# Shaping a nanobody against Klebsiella CdiI

Target, the ribonuclease toxin immunity protein CdiI from Klebsiella: MRELFGQPYDTTEENWVIKGYFDRMYSDGDFVRAIRLLVERNALNTDGAYCCFINNIENGSVEVEFAWGYPPSEEETVVVSEETCFEYLKLAAKKYIQRHPEDVCIVQGIISKLA

Starting binder, a 126-residue nanobody (VHH): DVQLVESGGGLVQAGGSLRVSCAASGRTSDIKTVGWFRQAPGKEREFVAAIKWIGGSTYYADSVKGRFTISRDSAKNTVYLQMNSLKPEDTAVYYCAALNGFSIKLISRRGFYQYWGQGTQVTVSS

Predicted starting complex, target first:
């Protein structure tokens, strides 16, 4: 029921917004569904917690935007690489498994799709 | 899919005004930012203005700030660009574009816009 990373977030950290996103997915009961979508480069969005994979059609790079707030301010928005997105996904999943050991196989199966 | 259709382009004398429109249809829930870009002959498509779909925050290129106003009619899923004090150098094809993202780091960069209209010609005679 509570948050995986937990408020208050250290807003001096570059990527604190990502912790907010995963905590919202957890508190809403959507964590497993959210990570299943993320490994397929899709995202679950709710009021106040947003994620999107954005392709740059000029150079083929992929950026991942996370935003926190309704509406999010610029300080509540971060743009990161896929690598960083999946690093935070793995951190959140480790915390999730500690609280939900019955879901270990499901979560590990999802993460295995990242290679 | 999202479709964007521009309208309202035309010929206007320097110092005049013109309003162009962008009507959005389809999966408009995927739209977080609508932007206007323009392309003069022989030049690259450049950012003009953008508006966030939620909250309505607006952003302008320095070259148009104070002269152009972007606005939105949520009832019609339509974005407007009011262009005042037009100059010959404003002559271009004006493109509407949509982005599924909020960050100011992305909204001025044409490469991140996923959906584009066909454009509307604006010609400013001297």
């Amino acid at each position: 029921m509570r948050e995986l990373f937990g408020q208050p977030y250290d807003t001096t950290e570059e990527n604190w917004v990502i912790k907010g996103y995963f905590d919202r997915m957890y508190s809403d009961g959507d964590f497993v569904r959210a990570i299943r979508l993320l490994v397929e480069r899709n995202a679950l969005n709710t009021d106040g917690a947003y994620c999107c994979f954005i392709n740059n059609i000029e150079n083929g790079s992929v950026e991942v935007e996370f935003a926190w707030g309704y509406p999010p301010s610029e300080e509540e928005t971060v743009v990161v690489s896929e690598e960083t997105c999946f690093e935070y996904l793995k951190l959140a999943a480790k915390k999730y498994i500690q609280r939900h050991p019955e879901d270990v196989c499901i979560v590990q199966g999802i993460i295995s799709k990242l290679a | 899919d999202v479709q964007l259709v521009e309208s309202g382009g035309g010929l206007v004398q320097a110092g005049g005004s013109l309003r162009v429109s962008c009507a959005a249809s389809g999966r408009t829930s995927d739209i977080k930012t609508v932007g206007w870009f323009r392309q003069a002959p022989g030049k690259e498509r450049e950012f003009v203005a953008a508006i966030k779909w939620i909250g309505g925050s607006t952003y302008y290129a320095d070259s148009v700030k104070g002269r152009f106003t972007i606005s939105r009619d949520s009832a019609k899923n339509t974005v407007y660009l009011q262009m005042n004090s037009l100059k010959p150098e404003d002559t271009a094809v004006y493109y509407c574009a949509a982005l599924n993202g909020f960050s100011i780091k992305l909204i001025s960069r044409r490469g991140f816009y996923q959906y584009w209209g066909q454009g509307t010609q604006v010609t400013v005679s001297s």

The site spans target strands, including Y50, C52, I54, E63, E65, T77 and V79, and loops carrying I57, E58, P71, P72 and E74. Numbering is sequential along each chain, not by an antibody scheme. All structures and outcomes come from comparing computed models, not from measurement.

## 1. L99N

Q: Is L99N predicted to bind worse than the starting design?

A: Yes, worse. In the binder's CDR3 loop, L99 rests against target I54. With asparagine, no reliable pose emerges; a polar amide probably suits that hydrophobic neighbour poorly.

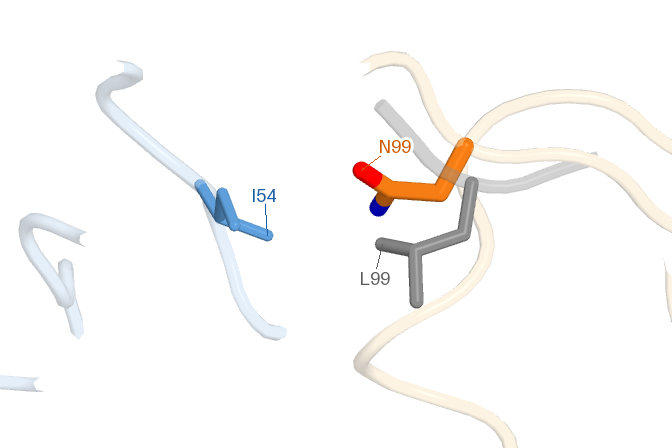
L99N, overlaid on the earlier pose, beside target I54, with the old side chain gray, the new one orange and target residues blue. Here and below, any dashes link polar atoms that lie close in one sampled model; the discussion ignores those that don't recur across predictions.

## 2. L106K

Q: Where does L106K stand against the current lead in predicted binding?

A: Far behind. CDR3's L106 packs against target V79, and lysine leaves the binder's placement uncertain. Burying a charge there is plausibly costly.

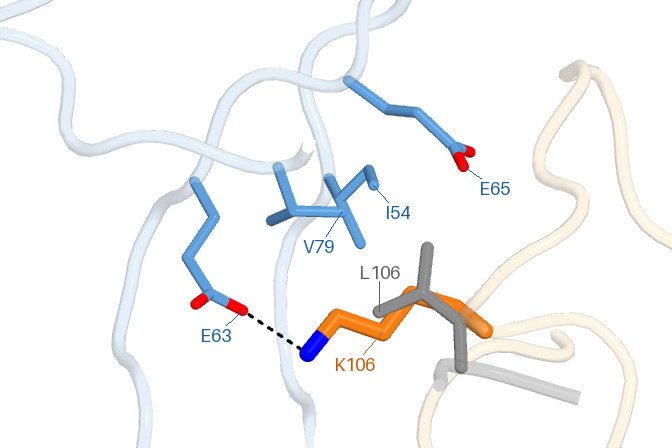
L106K with target I54, E63, E65 and V79.

## 3. L106I

Q: If only gains in predicted binding count, does L106I qualify?

A: It doesn't; modelled binding goes down. Isoleucine is also hydrophobic, yet gives no dependable pose. Leucine's fit against target V79 may depend on where the side chain branches.

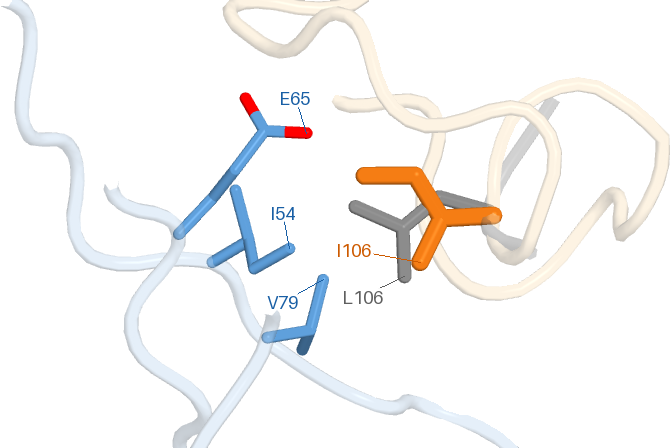
L106I with target I54, E65 and V79.

## 4. G55D

Q: Is G55D a predicted upgrade for binding?

A: Yes, and it joins the current lead. In CDR2, G55 only grazes target P71, and aspartate finds no steady partner. Elsewhere, binder K105 and F112 gain packing with target V79 and N55, respectively, while binder L99 and N100 lose theirs with target I54 and C52. The benefit may be indirect.

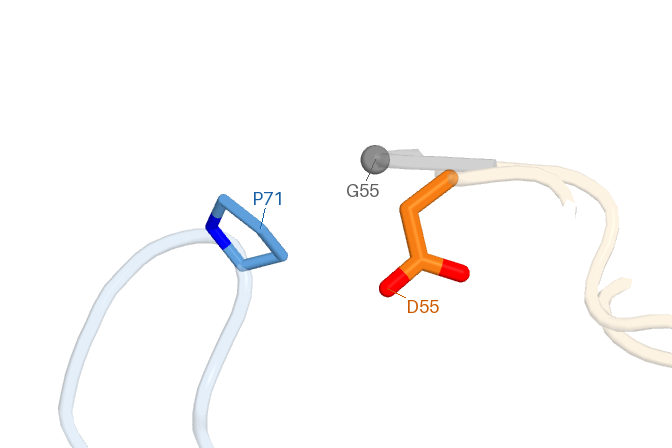
G55D with target P71.

## 5. K32R

Q: Is K32R expected to bind worse than the current lead?

A: Yes, worse. CDR1's K32 lies against target Y50, whereas arginine holds no steady contact. Both are positive, so shape is the likelier cause.

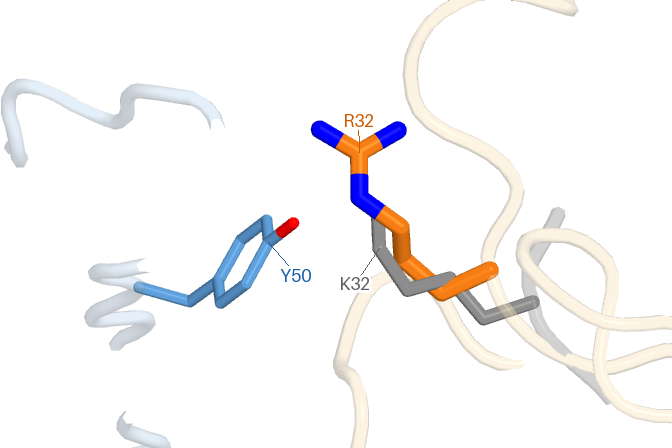
K32R with target Y50.

## 6. N100R

Q: Where does N100R stand in modelled binding?

A: Ahead of the current lead, so it is carried forward. CDR3's N100 merely brushes target Y50, C52 and I54. R100 hydrogen-bonds to target Y50, but through its own backbone, so arginine may help by repositioning the loop.

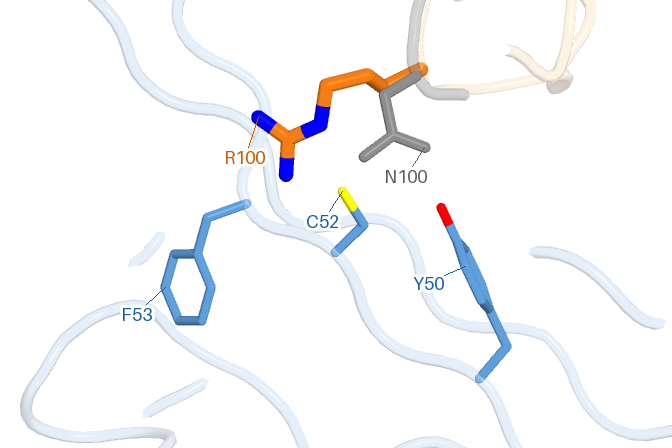
N100R with target Y50, C52 and F53.

## 7. Y113F

Q: Does Y113F qualify as a gain in predicted binding?

A: It doesn't; predicted binding falls. Either ring at this CDR3 position only skims target I57. The contacts do not explain why removing the hydroxyl hurts.

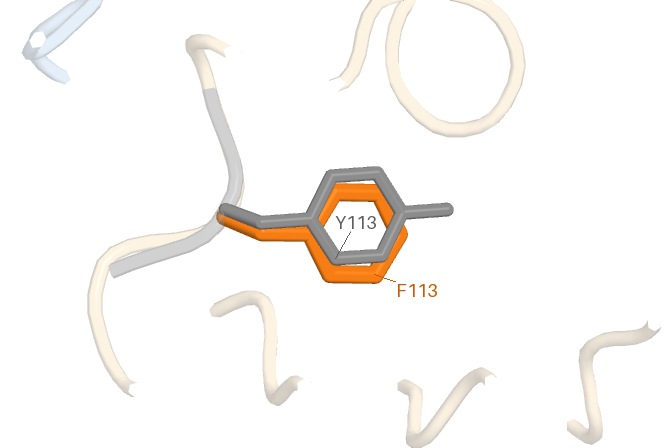
Y113F, with no target residue close enough to draw.

## 8. F102Y

Q: Is F102Y an upgrade in computed binding?

A: No, a downgrade. CDR3's F102 nestles among target Y50, E65, A67, P72 and T77, its backbone hydrogen-bonded to E65. Tyrosine keeps that bond but loses the packing with A67, P72 and T77. Its hydroxyl may not fit, displacing the ring.

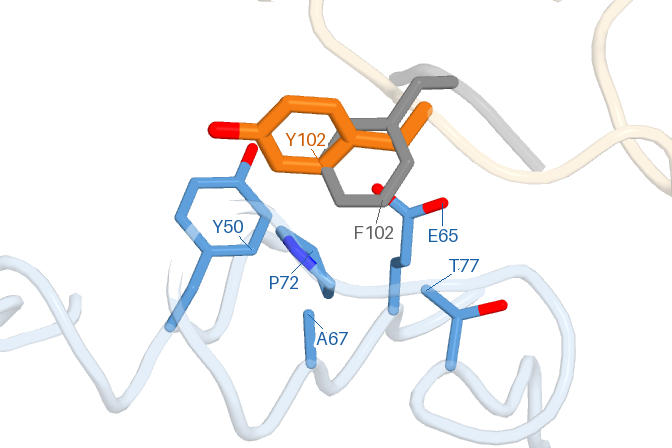
F102Y with target Y50, E65, A67, P72 and T77.

## 9. L106Q

Q: Is L106Q predicted to bind worse than the current lead?

A: Yes, far worse. Replacing the leucine that meets target V79 again leaves the pose unresolved. Glutamine and lysine both cost more than isoleucine, suggesting that hydrophobicity matters most here, followed by shape.

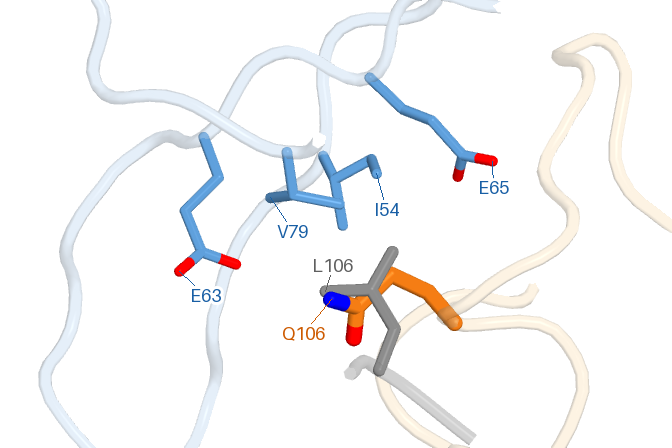
L106Q with target I54, E63, E65 and V79.

## 10. F112I

Q: How does F112I compare with the current lead in predicted binding?

A: It falls far behind. CDR3's F112 spreads across target I54, N55, N56 and E63, while the isoleucine variant cannot be placed reliably. A smaller, branched side chain probably cannot replace the ring's broad face.

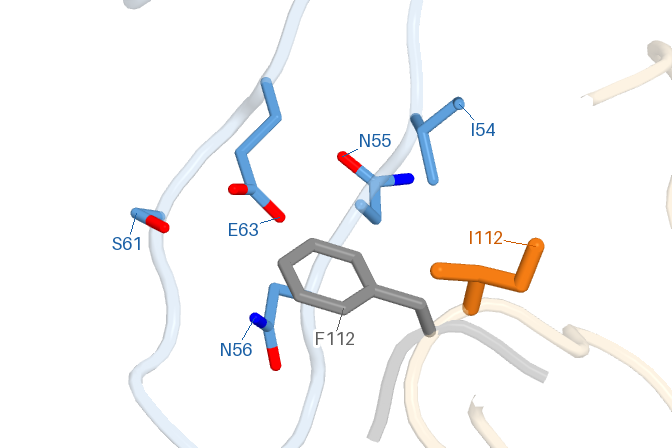
F112I with target I54, N55, N56, S61 and E63.

## 11. R110N

Q: With budget only for predicted binding gains, does R110N qualify?

A: It doesn't; expected binding drops. CDR3's R110 packs against target E58 and forms a salt bridge with it. Asparagine, shorter and neutral, hardly reaches that acid. Binder Q114 also loses its hydrogen bond to the backbone of target N55.

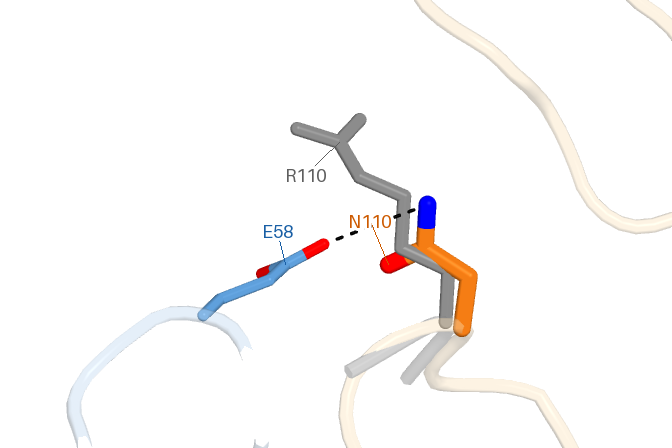
R110N with target E58.

## 12. F102S

Q: Is F102S a predicted upgrade over the current lead?

A: No, a sideways move, so F102 stays. Serine gives up the ring's packing but hydrogen-bonds to target Y50 and keeps the backbone bond to target E65. Binder R100 loses its own bond to Y50. A ring thus seems dispensable here, and serine may avoid the crowding suspected for tyrosine.

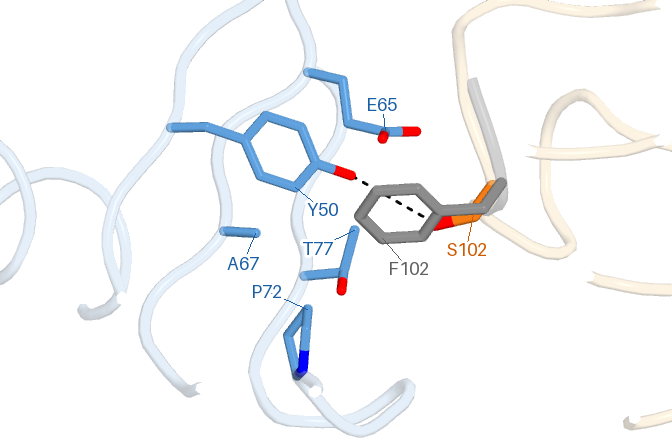
F102S with target Y50, E65, A67, P72 and T77.

## 13. G101L

Q: Is G101L modelled to bind worse than the current lead?

A: No, better, and it is kept. CDR3's G101 scarcely meets target I54 and E65; leucine packs against both and C52, apparently filling unused space. Binder S103 gains packing with target T77, and binder K105 gains a salt bridge to target E74 and a hydrogen bond to T77. In exchange, binder K32 and R100 lose their contacts with target Y50, and binder F102 its packing with E65.

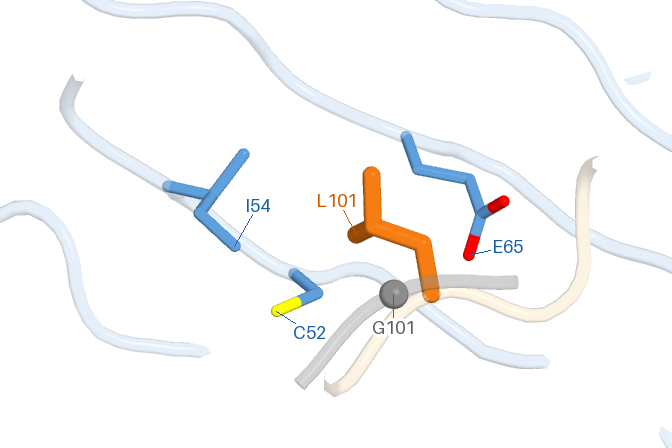
G101L with target C52, I54 and E65.

## 14. S103N

Q: Where does S103N stand in predicted binding?

A: Behind the current lead. CDR3's S103 hydrogen-bonds to target E74, touches T77 and bonds to E65 through its backbone. Asparagine keeps these, adding a bond to T77 and packing with V79. Other contacts appear too, including a salt bridge from binder K52 to E74. However, binder K105 loses its links to E74 and T77, which may outweigh the gains.

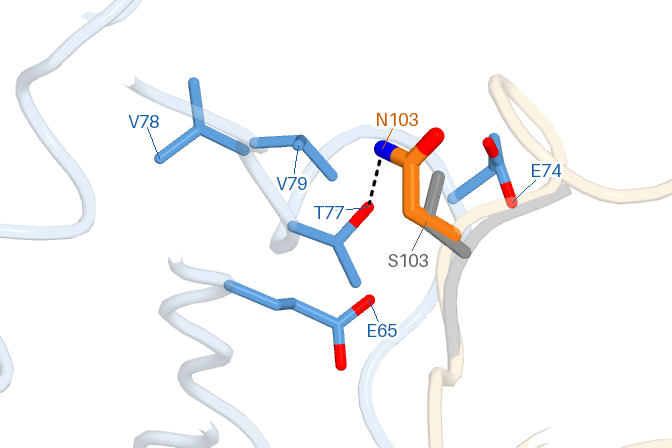
S103N with target E65, E74, T77, V78 and V79.

## 15. S103F

Q: Does S103F earn a place by improving predicted binding?

A: It doesn't; modelled binding drops sharply, and no trustworthy pose remains. Phenylalanine lacks the hydroxyl that bonds to target E74 and is probably too bulky beside target T77.

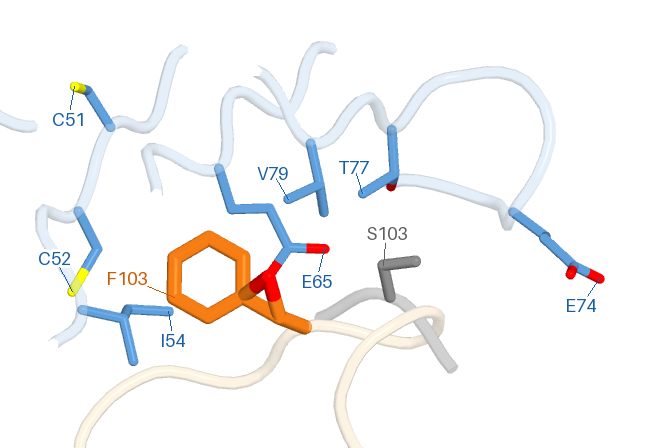
S103F with target C51, C52, I54, E65, E74, T77 and V79.

## 16. S103G

Q: Is S103G an upgrade in expected binding?

A: No, a large downgrade. The backbone bond to target E65 survives, but serine's contacts with target E74 and T77 vanish, and binder K105 lets go of target E74, T77 and V79. Smallness alone seems insufficient; serine may also help organize the loop.

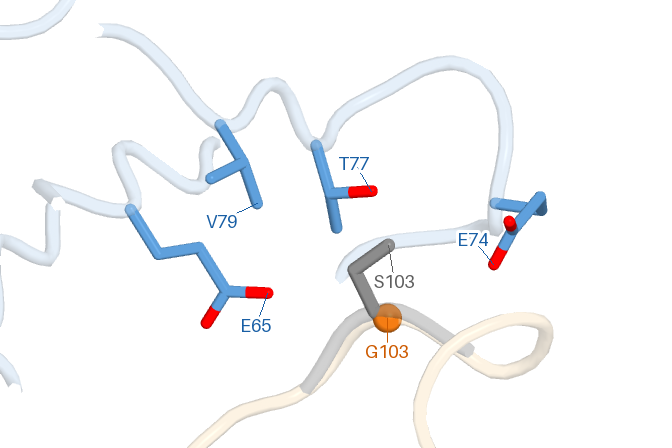
S103G with target E65, E74, T77 and V79.

## 17. S103L

Q: Is S103L predicted to bind worse than the current lead?

A: Yes, far worse, with no settled pose. Leucine's side chain cannot hydrogen-bond to target E74. Polar asparagine is the least damaging replacement tried, suggesting that this position needs a compact hydrogen-bond donor.

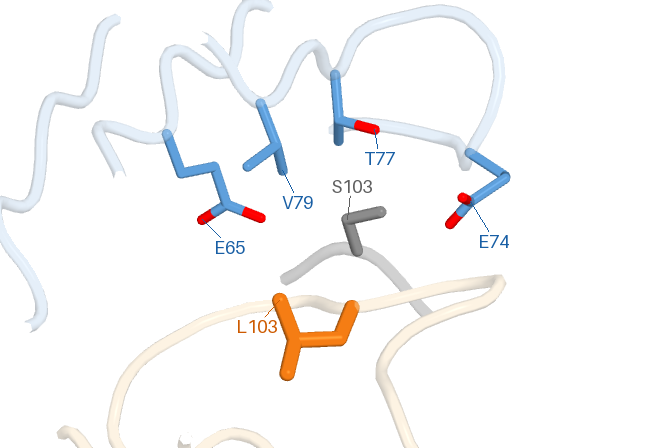
S103L, overlaid on the earlier pose, with target E65, E74, T77 and V79.

## 18. G111Y

Q: Where does G111Y stand against the current lead in computed binding?

A: Far behind. CDR3's G111 forms a backbone-to-backbone hydrogen bond with target I57, and tyrosine leaves the complex ill-defined. That close approach may require glycine's small size or flexibility.

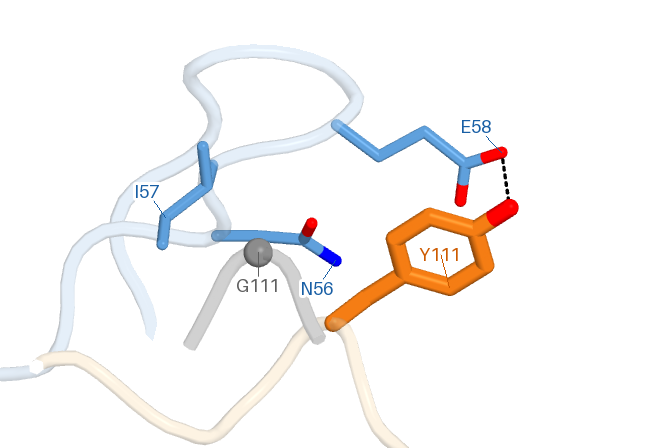
G111Y with target N56, I57 and E58.

## The resulting design

The best design carries G55D/N100R/G101L: DVQLVESGGGLVQAGGSLRVSCAASGRTSDIKTVGWFRQAPGKEREFVAAIKWIDGSTYYADSVKGRFTISRDSAKNTVYLQMNSLKPEDTAVYYCAALRLFSIKLISRRGFYQYWGQGTQVTVSS

It is predicted to bind far better than the start, and its interface is modelled with confidence.

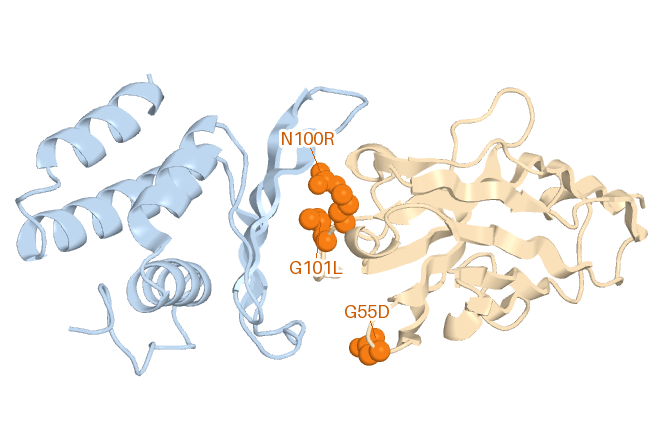
The whole final complex, with the target pale blue, the binder pale orange and the G55D/N100R/G101L side chains as orange spheres.

## What this target wants

The predictions favor an interface carried mainly by CDR3, with hydrophobic side chains against the target's strands. Binder L101 covers target C52, I54 and E65, and aromatic F112 covers target I54, N55, N56 and E63. Leucine is preferred at binder position 106, which ends up against target E63. Position 102 accepts phenylalanine or serine.

They also favor polar partners for the target's acids: positive R110 for target E58, and small, polar S103 alongside K105 for target E74. The binder's backbone adds hydrogen bonds from F102 and S103 to target E65, I104 to target E74, and G111 to target I57. Binder D55 and R100 help, possibly indirectly.

Above all, the predictions advise against polar residues at binder position 106, glycine or bulky hydrophobes at 103, bulk at 111 and losing the ring at 112. Even conservative substitutions deserve caution: K32R, F102Y, L106I and Y113F all weaken predicted binding.